# An antibody against L-dopachrome isomerase

A phenylalanine lies among acidic and amide side chains on a helix of L-dopachrome isomerase from Desulfatibacillum. That helix, a neighbouring one and nearby loops formed the site for an antibody Fv. All structures and binding effects described here were computed, not measured.

Target: MPLIKIETNQAISEPARQGVMEKASAFVANLFGKTEQYVMVTLEPGKDMMFGATTGPTAQVTIKKIGLDAEKCSEYAKAVCDFLQQELDVPPDRVFAAFEDVNPKQLGWNGKTFG

Starting Fv: VH: QVQLQQSGAELSKPGASVKMSCKASGYDLEFRKIHWIKQRPGQGLEWIGYIYAYRGEIEYNQNFKDKATLTADKSSSTAYMELSSLTSEDSAVYYCARGLQSLAYWGQGTTLTVSS VL: DIQLTQSPSSLAVSAGDNVTMSCKSSQSLLSKGSVFINLAWYQQKPGQSPKLLIYWASTRYSGVPDRFTGSGSGTDFTLTISRVQVEDLAIYYCHQTKQPYTFGGGTKLEIK

In silico complex, binder last:
Amino acid sequence: MPLIKIETNQAISEPARQGVMEKASAFVANLFGKTEQYVMVTLEPGKDMMFGATTGPTAQVTIKKIGLDAEKCSEYAKAVCDFLQQELDVPPDRVFAAFEDVNPKQLGWNGKTFG
Amino acid sequence: QVQLQQSGAELSKPGASVKMSCKASGYDLEFRKIHWIKQRPGQGLEWIGYIYAYRGEIEYNQNFKDKATLTADKSSSTAYMELSSLTSEDSAVYYCARGLQSLAYWGQGTTLTVSS
Amino acid sequence: DIQLTQSPSSLAVSAGDNVTMSCKSSQSLLSKGSVFINLAWYQQKPGQSPKLLIYWASTRYSGVPDRFTGSGSGTDFTLTISRVQVEDLAIYYCHQTKQPYTFGGGTKLEIK
């Protein structure tokens, strides 16, 4: 059920992109105590991006999840930053992580909703 | 080829100072922590400190606080380490390394020999 | 300060053997608010710079053969090398990144 979208100006070579997506899927599954069965990863490297009036390394991460606990988002943001530092070489002070709690009646899969 | 290129070997006298460099290529050094690591002959790795130029952050191992000075030049993408009041205990290979957590990229090392 | 103790200090094995080496931390390396363990392993061959092998205790860095396996949690960590090859002659260091960075003392691997 978790959807993670990673947008970054960092380049990732074509052969390396699948490995990054696999690690992101496992990361998100572990973060929420879920299997990877319904994890979706979207990876958009090489974007034209600016943060703080500079084009240095930056990323925007959006996580959508049914039953997202807003009280834990500080912990989730820390984990997202740790992942991005290690795997994409993006410093945490140049990351926005946005978390969206999704109503199960408004998330479709296989022609049906989860709600 | 090498993403961190360090300056050449140094031969120095006790009491002098030496400044060595670590040049990043293909990256803006400003947005990465540049770490410095000491390794004496036949001995292990000892962390000296890091510099993170984007935020002006410098952190030292307490054992090197009065020995090492870390600087960076953003325009040339070069980090520097100056060692002062040299003694024979400062004879070592000094590495620069880049990483925001684990150190994935290492320079080739600069050998410093301090001899009387 | 977090201390890392590696054992053994050295070992010698025949090519094809499996080897295990230990790294023990004086404090837990699990960060609050993170699922990641702040432990890495490095290989340093004679005359070379250290090279990253394993990060987050068990994740192999890109290009590292699968015969290198990291494991452990909390304070006790293990690097296992299966079917050791002559090229694995090196000193292996653990490294913690939770607080002021600390390296273990190293384990020297020799191949008979």
């Amino acid at each position: 059920m978790p959807l993670i979208k990673i947008e970054t100006n960092q380049a990732i070579s074509e052969p390396a992109r699948q490995g990054v997506m696999e690690k992101a899927s496992a990361f998100v599954a572990n973060l929420f105590g879920k299997t990877e069965q319904y994890v979706m990863v979207t990876l958009e490297p090489g974007k034209d991006m600016m943060f703080g009036a500079t084009t240095g390394p930056t990323a925007q991460v959006t996580i959508k999840k049914i039953g997202l606990d807003a009280e834990k988002c500080s912990e989730y943001a820390k984990a997202v930053c740790d992942f991005l530092q290690q795997e994409l070489d993006v410093p945490p002070d140049r990351v926005f992580a946005a978390f969206e709690d999704v109503n199960p009646k408004q998330l479709g899969w296989n022609g049906k909703t989860f709600g | 080829q090498v993403q961190l290129q360090q300056s050449g070997a140094e031969l120095s006298k006790p009491g002098a100072s030496v400044k060595m460099s670590c040049k990043a290529s293909g990256y803006d050094l400003e947005f990465r922590k540049i770490h410095w690591i000491k390794q004496r002959p036949g001995q292990g790795l000892e962390w000296i400190g890091y510099i993170y130029a984007y935020r002006g952050e410098i952190e030292y191992n307490q054992n090197f606080k009065d020995k090492a000075t870390l600087t960076a030049d953003k325009s040339s993408s070069t980090a520097y380490m100056e060692l002062s009041s040299l003694t024979s205990e400062d004879s070592a290979v000094y590495y620069c390394a880049r990483g925001l957590q684990s150190l994935a990229y290492w320079g080739q090392g600069t050998t410093l020999t301090v001899s009387s | 300060d977090i201390q890392l103790t590696q054992s053994p200090s050295s070992l010698a094995v025949s090519a094809g053997d499996n080897v295990t080496m230990s790294c023990k931390s004086s404090q837990s390396l699990l960060s609050k608010g993170s699922v990641f363990i702040n432990l890495a392993w490095y290989q340093q061959k004679p005359g070379q710079s250290p090279k990253l092998l394993i990060y987050w205790a068990s994740t192999r860095y890109s290009g590292v053969p699968d015969r290198f396996t990291g494991s452990g949690s909390g304070t006790d960590f293990t690097l296992t090398i299966s079917r050791v090859q002559v090229e694995d002659l090196a000193i292996y260091y653990c490294h913690q990144t939770k607080q002021p960075y600390t390296f273990g003392g190293g384990t020297k691997l020799e191949i008979k």

Antibody residues carry HC (heavy chain) or LC (light chain) and are numbered sequentially along each chain; unprefixed residues belong to the target. Each mutant was built on and compared with the template, the best design up to that point.

## CDR-L1 and the helices

After LC G33R and LC F36H, the binder was predicted to show a large loss in affinity. LC G33 had only grazed E75, K78 and A79, whereas LC F36 had nestled against F27, A79, D82 and the helix's phenylalanine, F83. The mutant could not be placed reliably on the target. Either a bulky arginine or a more polar ring might have been responsible.

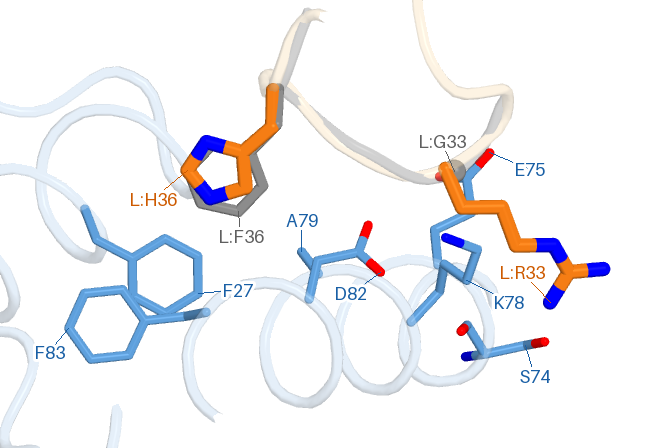
LC G33R and LC F36H overlaid on the template's pose near F27, E75, A79 and F83, with old side chains gray, new ones orange and target residues blue. Throughout, dashed lines are the polar contacts of just the one model drawn; the text goes by what most predictions agree on, which may be fewer bonds.

With LC N38Y, the complex was predicted to form more readily. The asparagine had made no lasting contact, but the longer tyrosine lay against D82 and hydrogen-bonded to it and to K78. Its reach probably explained the gain, although nearby contacts also shifted: LC S34 lost its bond to D82, and LC K32 met E75. This mutant became the template.

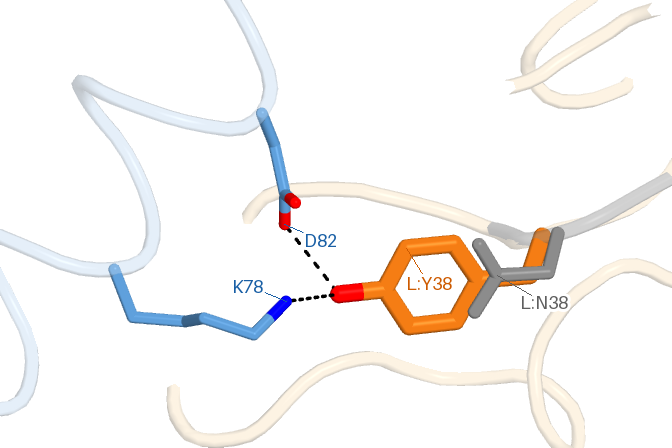
LC N38Y beside K78 and D82.

## Across the loops and helices

Together, HC Y52R, HC L100K and LC W56F seemed unfavorable to binding in the model. HC R52 replaced the tyrosine's hydrogen bond and ring contact with a salt bridge to D93. HC K100 kept Q85 but let go of D89, V90 and P91, while LC F56 kept Q86 but lost D82, F83 and E87. The new ion pair apparently did not offset the lost surface.

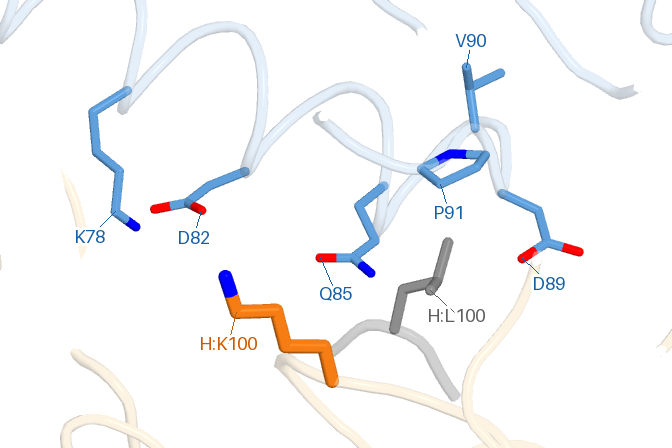
HC L100K with Q85, D89, V90 and P91.

When the binder carried LC F36V alone, its predicted affinity fell sharply. No dependable model of the complex emerged. Valine is hydrophobic but short, so the patch formed by F27, A79, D82 and F83 probably needed the size of a ring as well as a nonpolar surface.

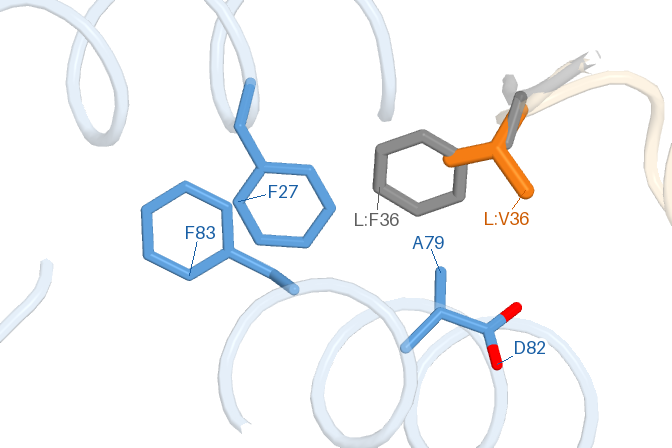
LC F36V superimposed on the template's pose, with F27, A79, D82 and F83.

After LC V35F, predicted affinity was on a par with the template's. Both residues touched L31 and hydrogen-bonded to N30 through the backbone. Phenylalanine gave up F27 and reached E75, Y76 and A79 instead, apparently an even trade. Valine was retained.

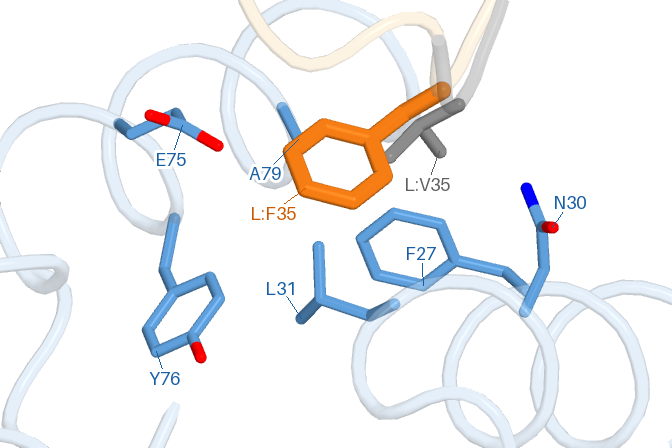
LC V35F among F27, N30, L31, E75, Y76 and A79.

## CDR-H1, CDR-H3 and the acidic surface

With HC F31Y, HC R32Y and HC Q101D, the complex was predicted to form far less readily. In the template, HC F31 covered T54, G56, P57 and R94, HC R32 formed a salt bridge with D89, and HC Q101 hydrogen-bonded to D82. The mutant's position was too uncertain to read contacts. Removing a positive charge and adding a negative one could have been costly on this acidic surface.

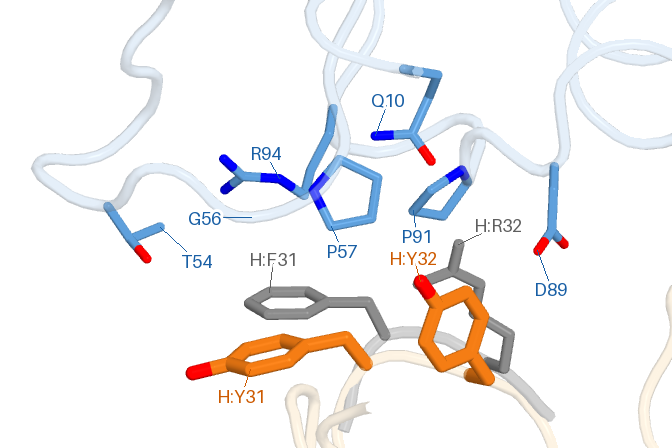
HC F31Y and HC R32Y laid over the template's pose near T54, P57, D89 and R94.

On its own, HC L100K seemed inconsequential for predicted binding. Lysine again kept only Q85 of the leucine's partners, while HC R32 picked up P57. The leucine's contacts with D89, V90 and P91 thus looked dispensable, though lysine offered no reason to change the template.

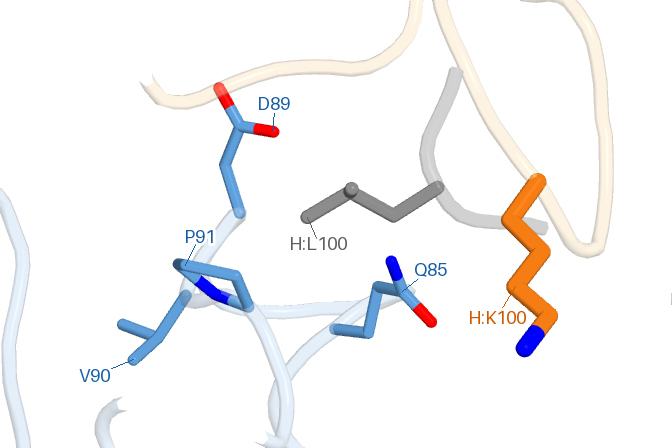
HC L100K near Q85, D89, V90 and P91.

When the binder carried HC R32Y, HC Q101L and HC A104K, its predicted affinity rose. HC Y32 gave up the salt bridge to D89, but rested against P57 and D89 and hydrogen-bonded to Q10 and the D89 backbone. HC L101 exchanged a hydrogen bond to D82 for close contact with it, still touching Q85. HC K104, replacing an alanine with no stable partner, formed its own salt bridge with D89 and bonded to the Q86 backbone.

In effect, the positive charge facing D89 had moved to another loop, making room for a ring. No single mutation could be credited, and all three entered the template.

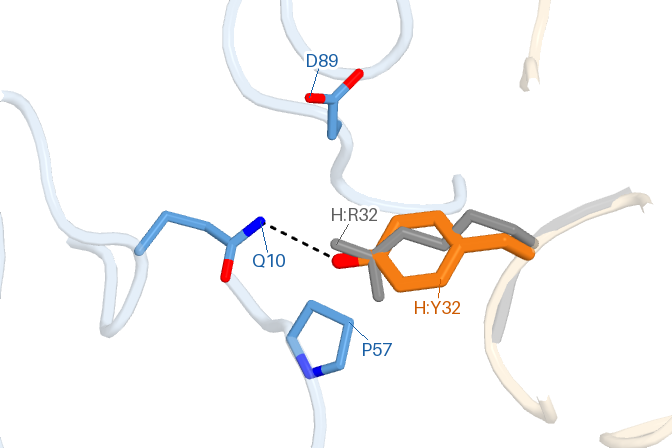
HC R32Y with Q10, P57 and D89.

## Aromatic residues around the site

After HC Y32F, HC Y52H and HC L100K, the binder was predicted to lose a great deal of affinity. Without the hydroxyl, HC F32 touched P57, D89 and P91 but made none of the tyrosine's hydrogen bonds. HC H52 lost hold of D93, and HC K100 retained only Q85. The unmutated HC Y54 also left D93 and R94, suggesting that the damage spread along CDR-H2.

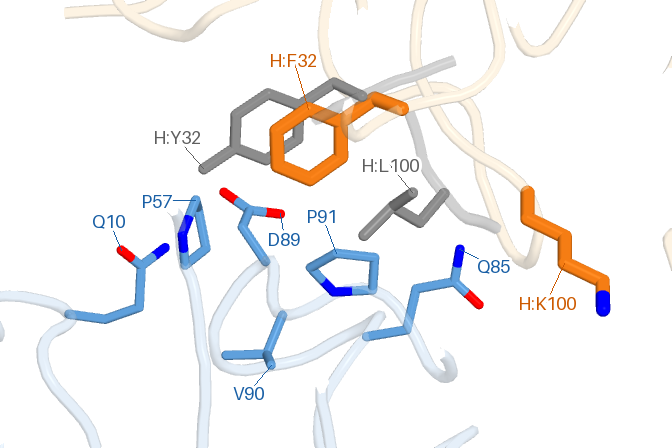
HC Y32F and HC L100K near Q10, P57, Q85, D89 and P91.

With LC W56F, the complex was predicted to form about as readily as before. The smaller ring stayed on Q86 and released F83 and E87 at no evident cost. Tryptophan was kept. Since HC L100K had also been neutral alone, suspicion for the earlier triple mutant containing both fell on HC Y52R, although combined effects remained possible.

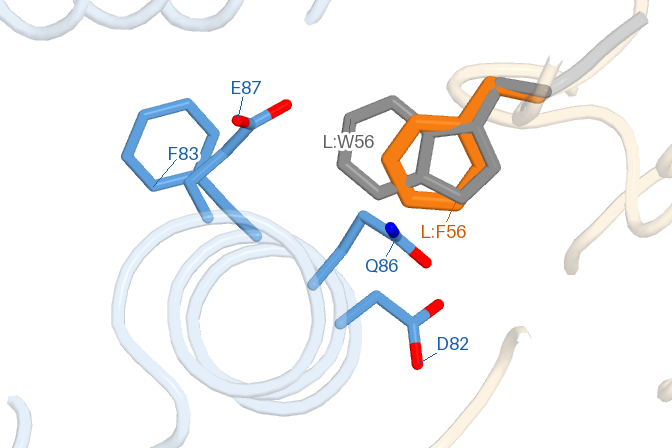
LC W56F beside D82, F83, Q86 and E87.

By itself, HC Y52H seemed unfavorable to predicted binding. Tyrosine had leaned on D93 and hydrogen-bonded to it; histidine, presumably too short, held nothing consistently. HC Y54 again lost its contact with D93 and its bond to R94, and HC Y32 lost its bond to Q10. The drop was smaller than when HC Y32F and HC L100K accompanied this mutation.

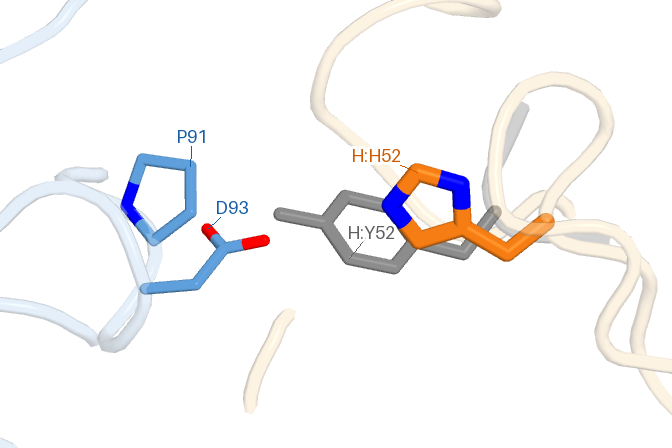
HC Y52H near P91 and D93.

When the binder carried HC Y52W, its predicted affinity fell. The larger ring touched P92 instead of D93, and HC F31 lost contact with T54. Aromatic character was evidently not enough: the position seemed to favor tyrosine's combination of a ring and a well-placed hydroxyl.

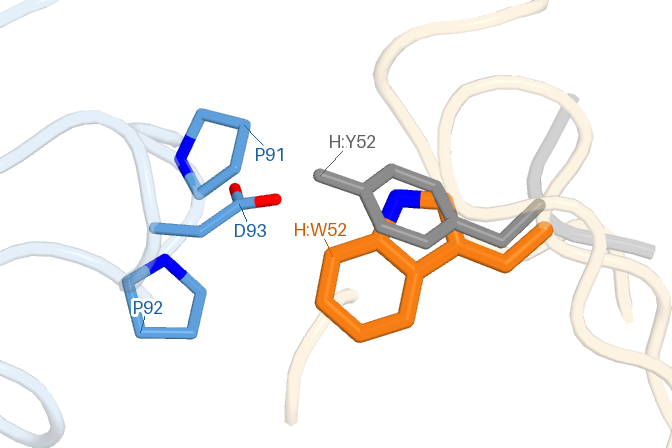
HC Y52W with P91, P92 and D93.

After HC F31Y and HC S102T, the binder showed a predicted gain in affinity. HC Y31 kept the ring's contacts with G56, P57 and R94 and added a hydrogen bond to T54. HC T102 lost serine's backbone bond to Q86 but kept the side-chain bond and fitted against that residue, plausibly through its extra methyl group. Both were carried forward, their separate contributions unknown.

HC F31Y and HC R32Y had now each appeared in an improved design, leaving HC Q101D, close to the like-charged D82, the likeliest cause of the large loss when those three were combined.

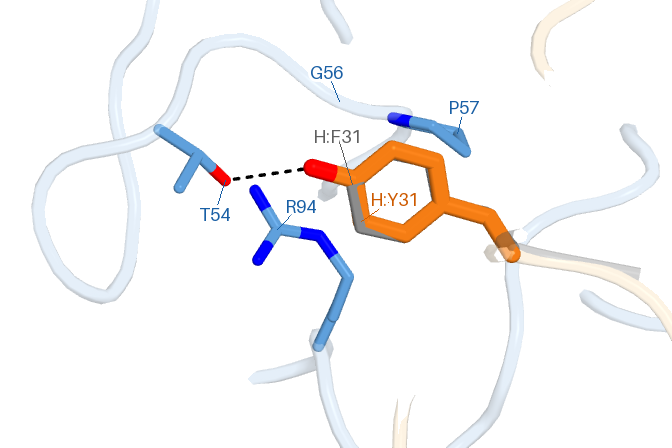
HC F31Y with T54, G56, P57 and R94.

With HC Y54E, the complex was predicted to form less readily. Tyrosine had lain across D93 and R94 and hydrogen-bonded to the latter. Glutamate might have paired with R94, yet it found no lasting partner, perhaps because the adjacent D93 repelled it.

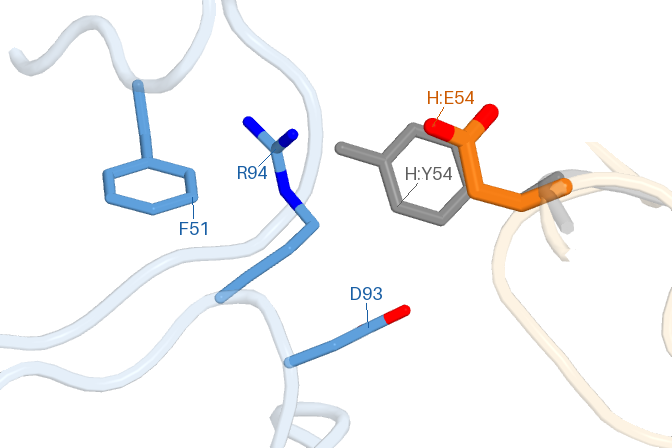
HC Y54E near F51, D93 and R94.

## The loop and helix faces

The combination of HC Y31L, HC R98K and HC L101V seemed strongly unfavorable to predicted binding. HC L31 kept only P57, HC K98 failed to reproduce arginine's salt bridge with D89, and HC V101 held Q85 but lost D82. Each replacement was smaller than the original, so lost reach was a plausible common cause, though the blame could not be divided.

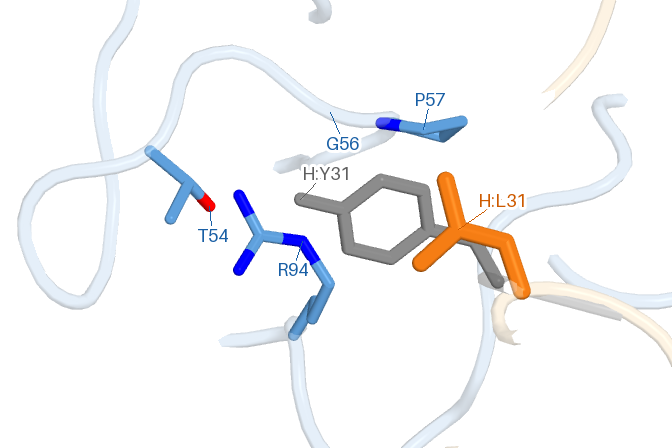
HC Y31L with T54, G56, P57 and R94.

When the binder carried LC F36Y and LC Y55K, its predicted affinity fell steeply. LC Y36 still met F27, A79 and D82 but no longer F83, perhaps because the hydroxyl fitted poorly there. At framework position LC 55, lysine traded tyrosine's hydrogen bonds to K23 and E87 for a salt bridge with E87, while bringing a positive charge near K23. Either mutation could have driven the loss.

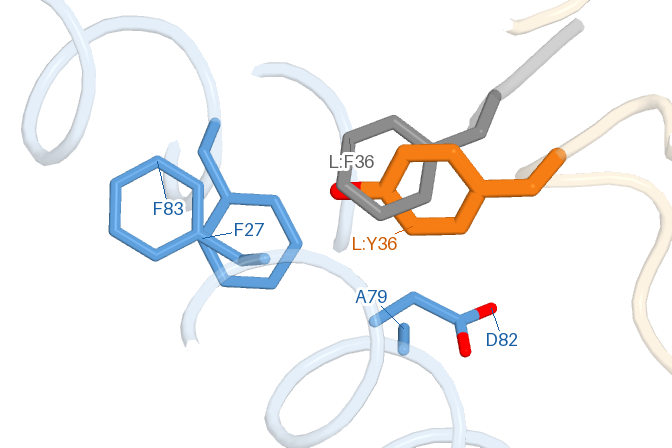
LC F36Y among F27, A79, D82 and F83.

After HC Y31F, HC L101I and LC K32S, predicted affinity roughly matched the template's. HC F31 covered the same residues without the hydrogen bond to T54, HC I101 preserved the contacts with D82 and Q85, and LC S32 merely brushed E75, on which lysine had rested. Barring compensation among these mutations, the ring at HC 31 mattered more than its hydroxyl. The template was unchanged.

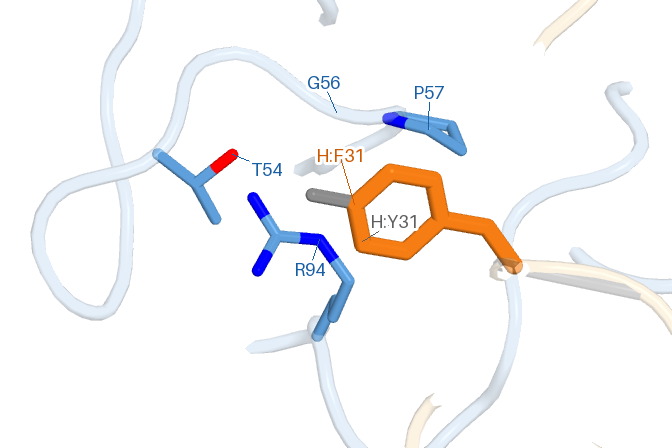
HC Y31F beside T54, G56, P57 and R94.

## The whole interface

The best design carried LC N38Y together with HC F31Y, R32Y, Q101L, S102T and A104K. It was predicted to bind far better than the starting Fv, with a confidently modelled interface.

Final Fv: VH: QVQLQQSGAELSKPGASVKMSCKASGYDLEYYKIHWIKQRPGQGLEWIGYIYAYRGEIEYNQNFKDKATLTADKSSSTAYMELSSLTSEDSAVYYCARGLLTLKYWGQGTTLTVSS VL: DIQLTQSPSSLAVSAGDNVTMSCKSSQSLLSKGSVFIYLAWYQQKPGQSPKLLIYWASTRYSGVPDRFTGSGSGTDFTLTISRVQVEDLAIYYCHQTKQPYTFGGGTKLEIK

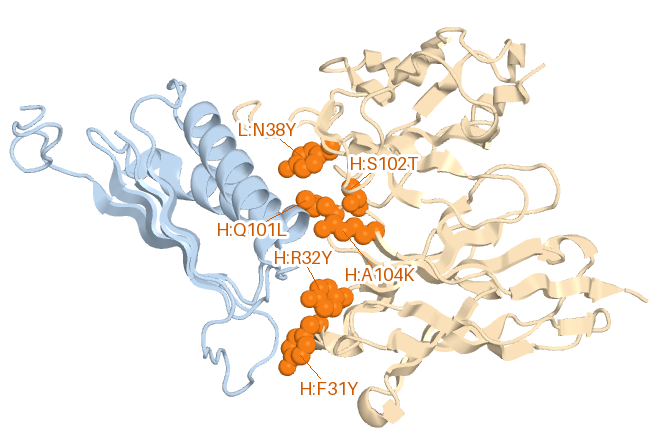
The final complex, with the target pale blue, the binder pale orange and side chains that differ from the start as orange spheres.

On the helices, the predictions favored phenylalanine at LC 36 against F27, A79 and F83, and tyrosine at LC 38 to reach K78 and D82. The best design also kept LC Y55 between K23 and E87, and placed HC T102 on Q86. Leucine or isoleucine at HC 101 suited D82 and Q85.

On the loops, they favored an aromatic ring at HC 31 over P57 and R94, and tyrosines at HC 52 and HC 54 around D93. D89 was best served by HC Y32 together with the positive charges of HC R98 and HC K104, though these were tested only in combinations. LC 35, LC 56 and HC 100 tolerated the alternatives tried.

The predictions argued against shrinking LC F36, replacing HC Y52 and putting an acid at HC 54. Less certainly, they disfavored a polar ring at LC 36, an acid at HC 101, and trading a well-seated tyrosine for a salt bridge.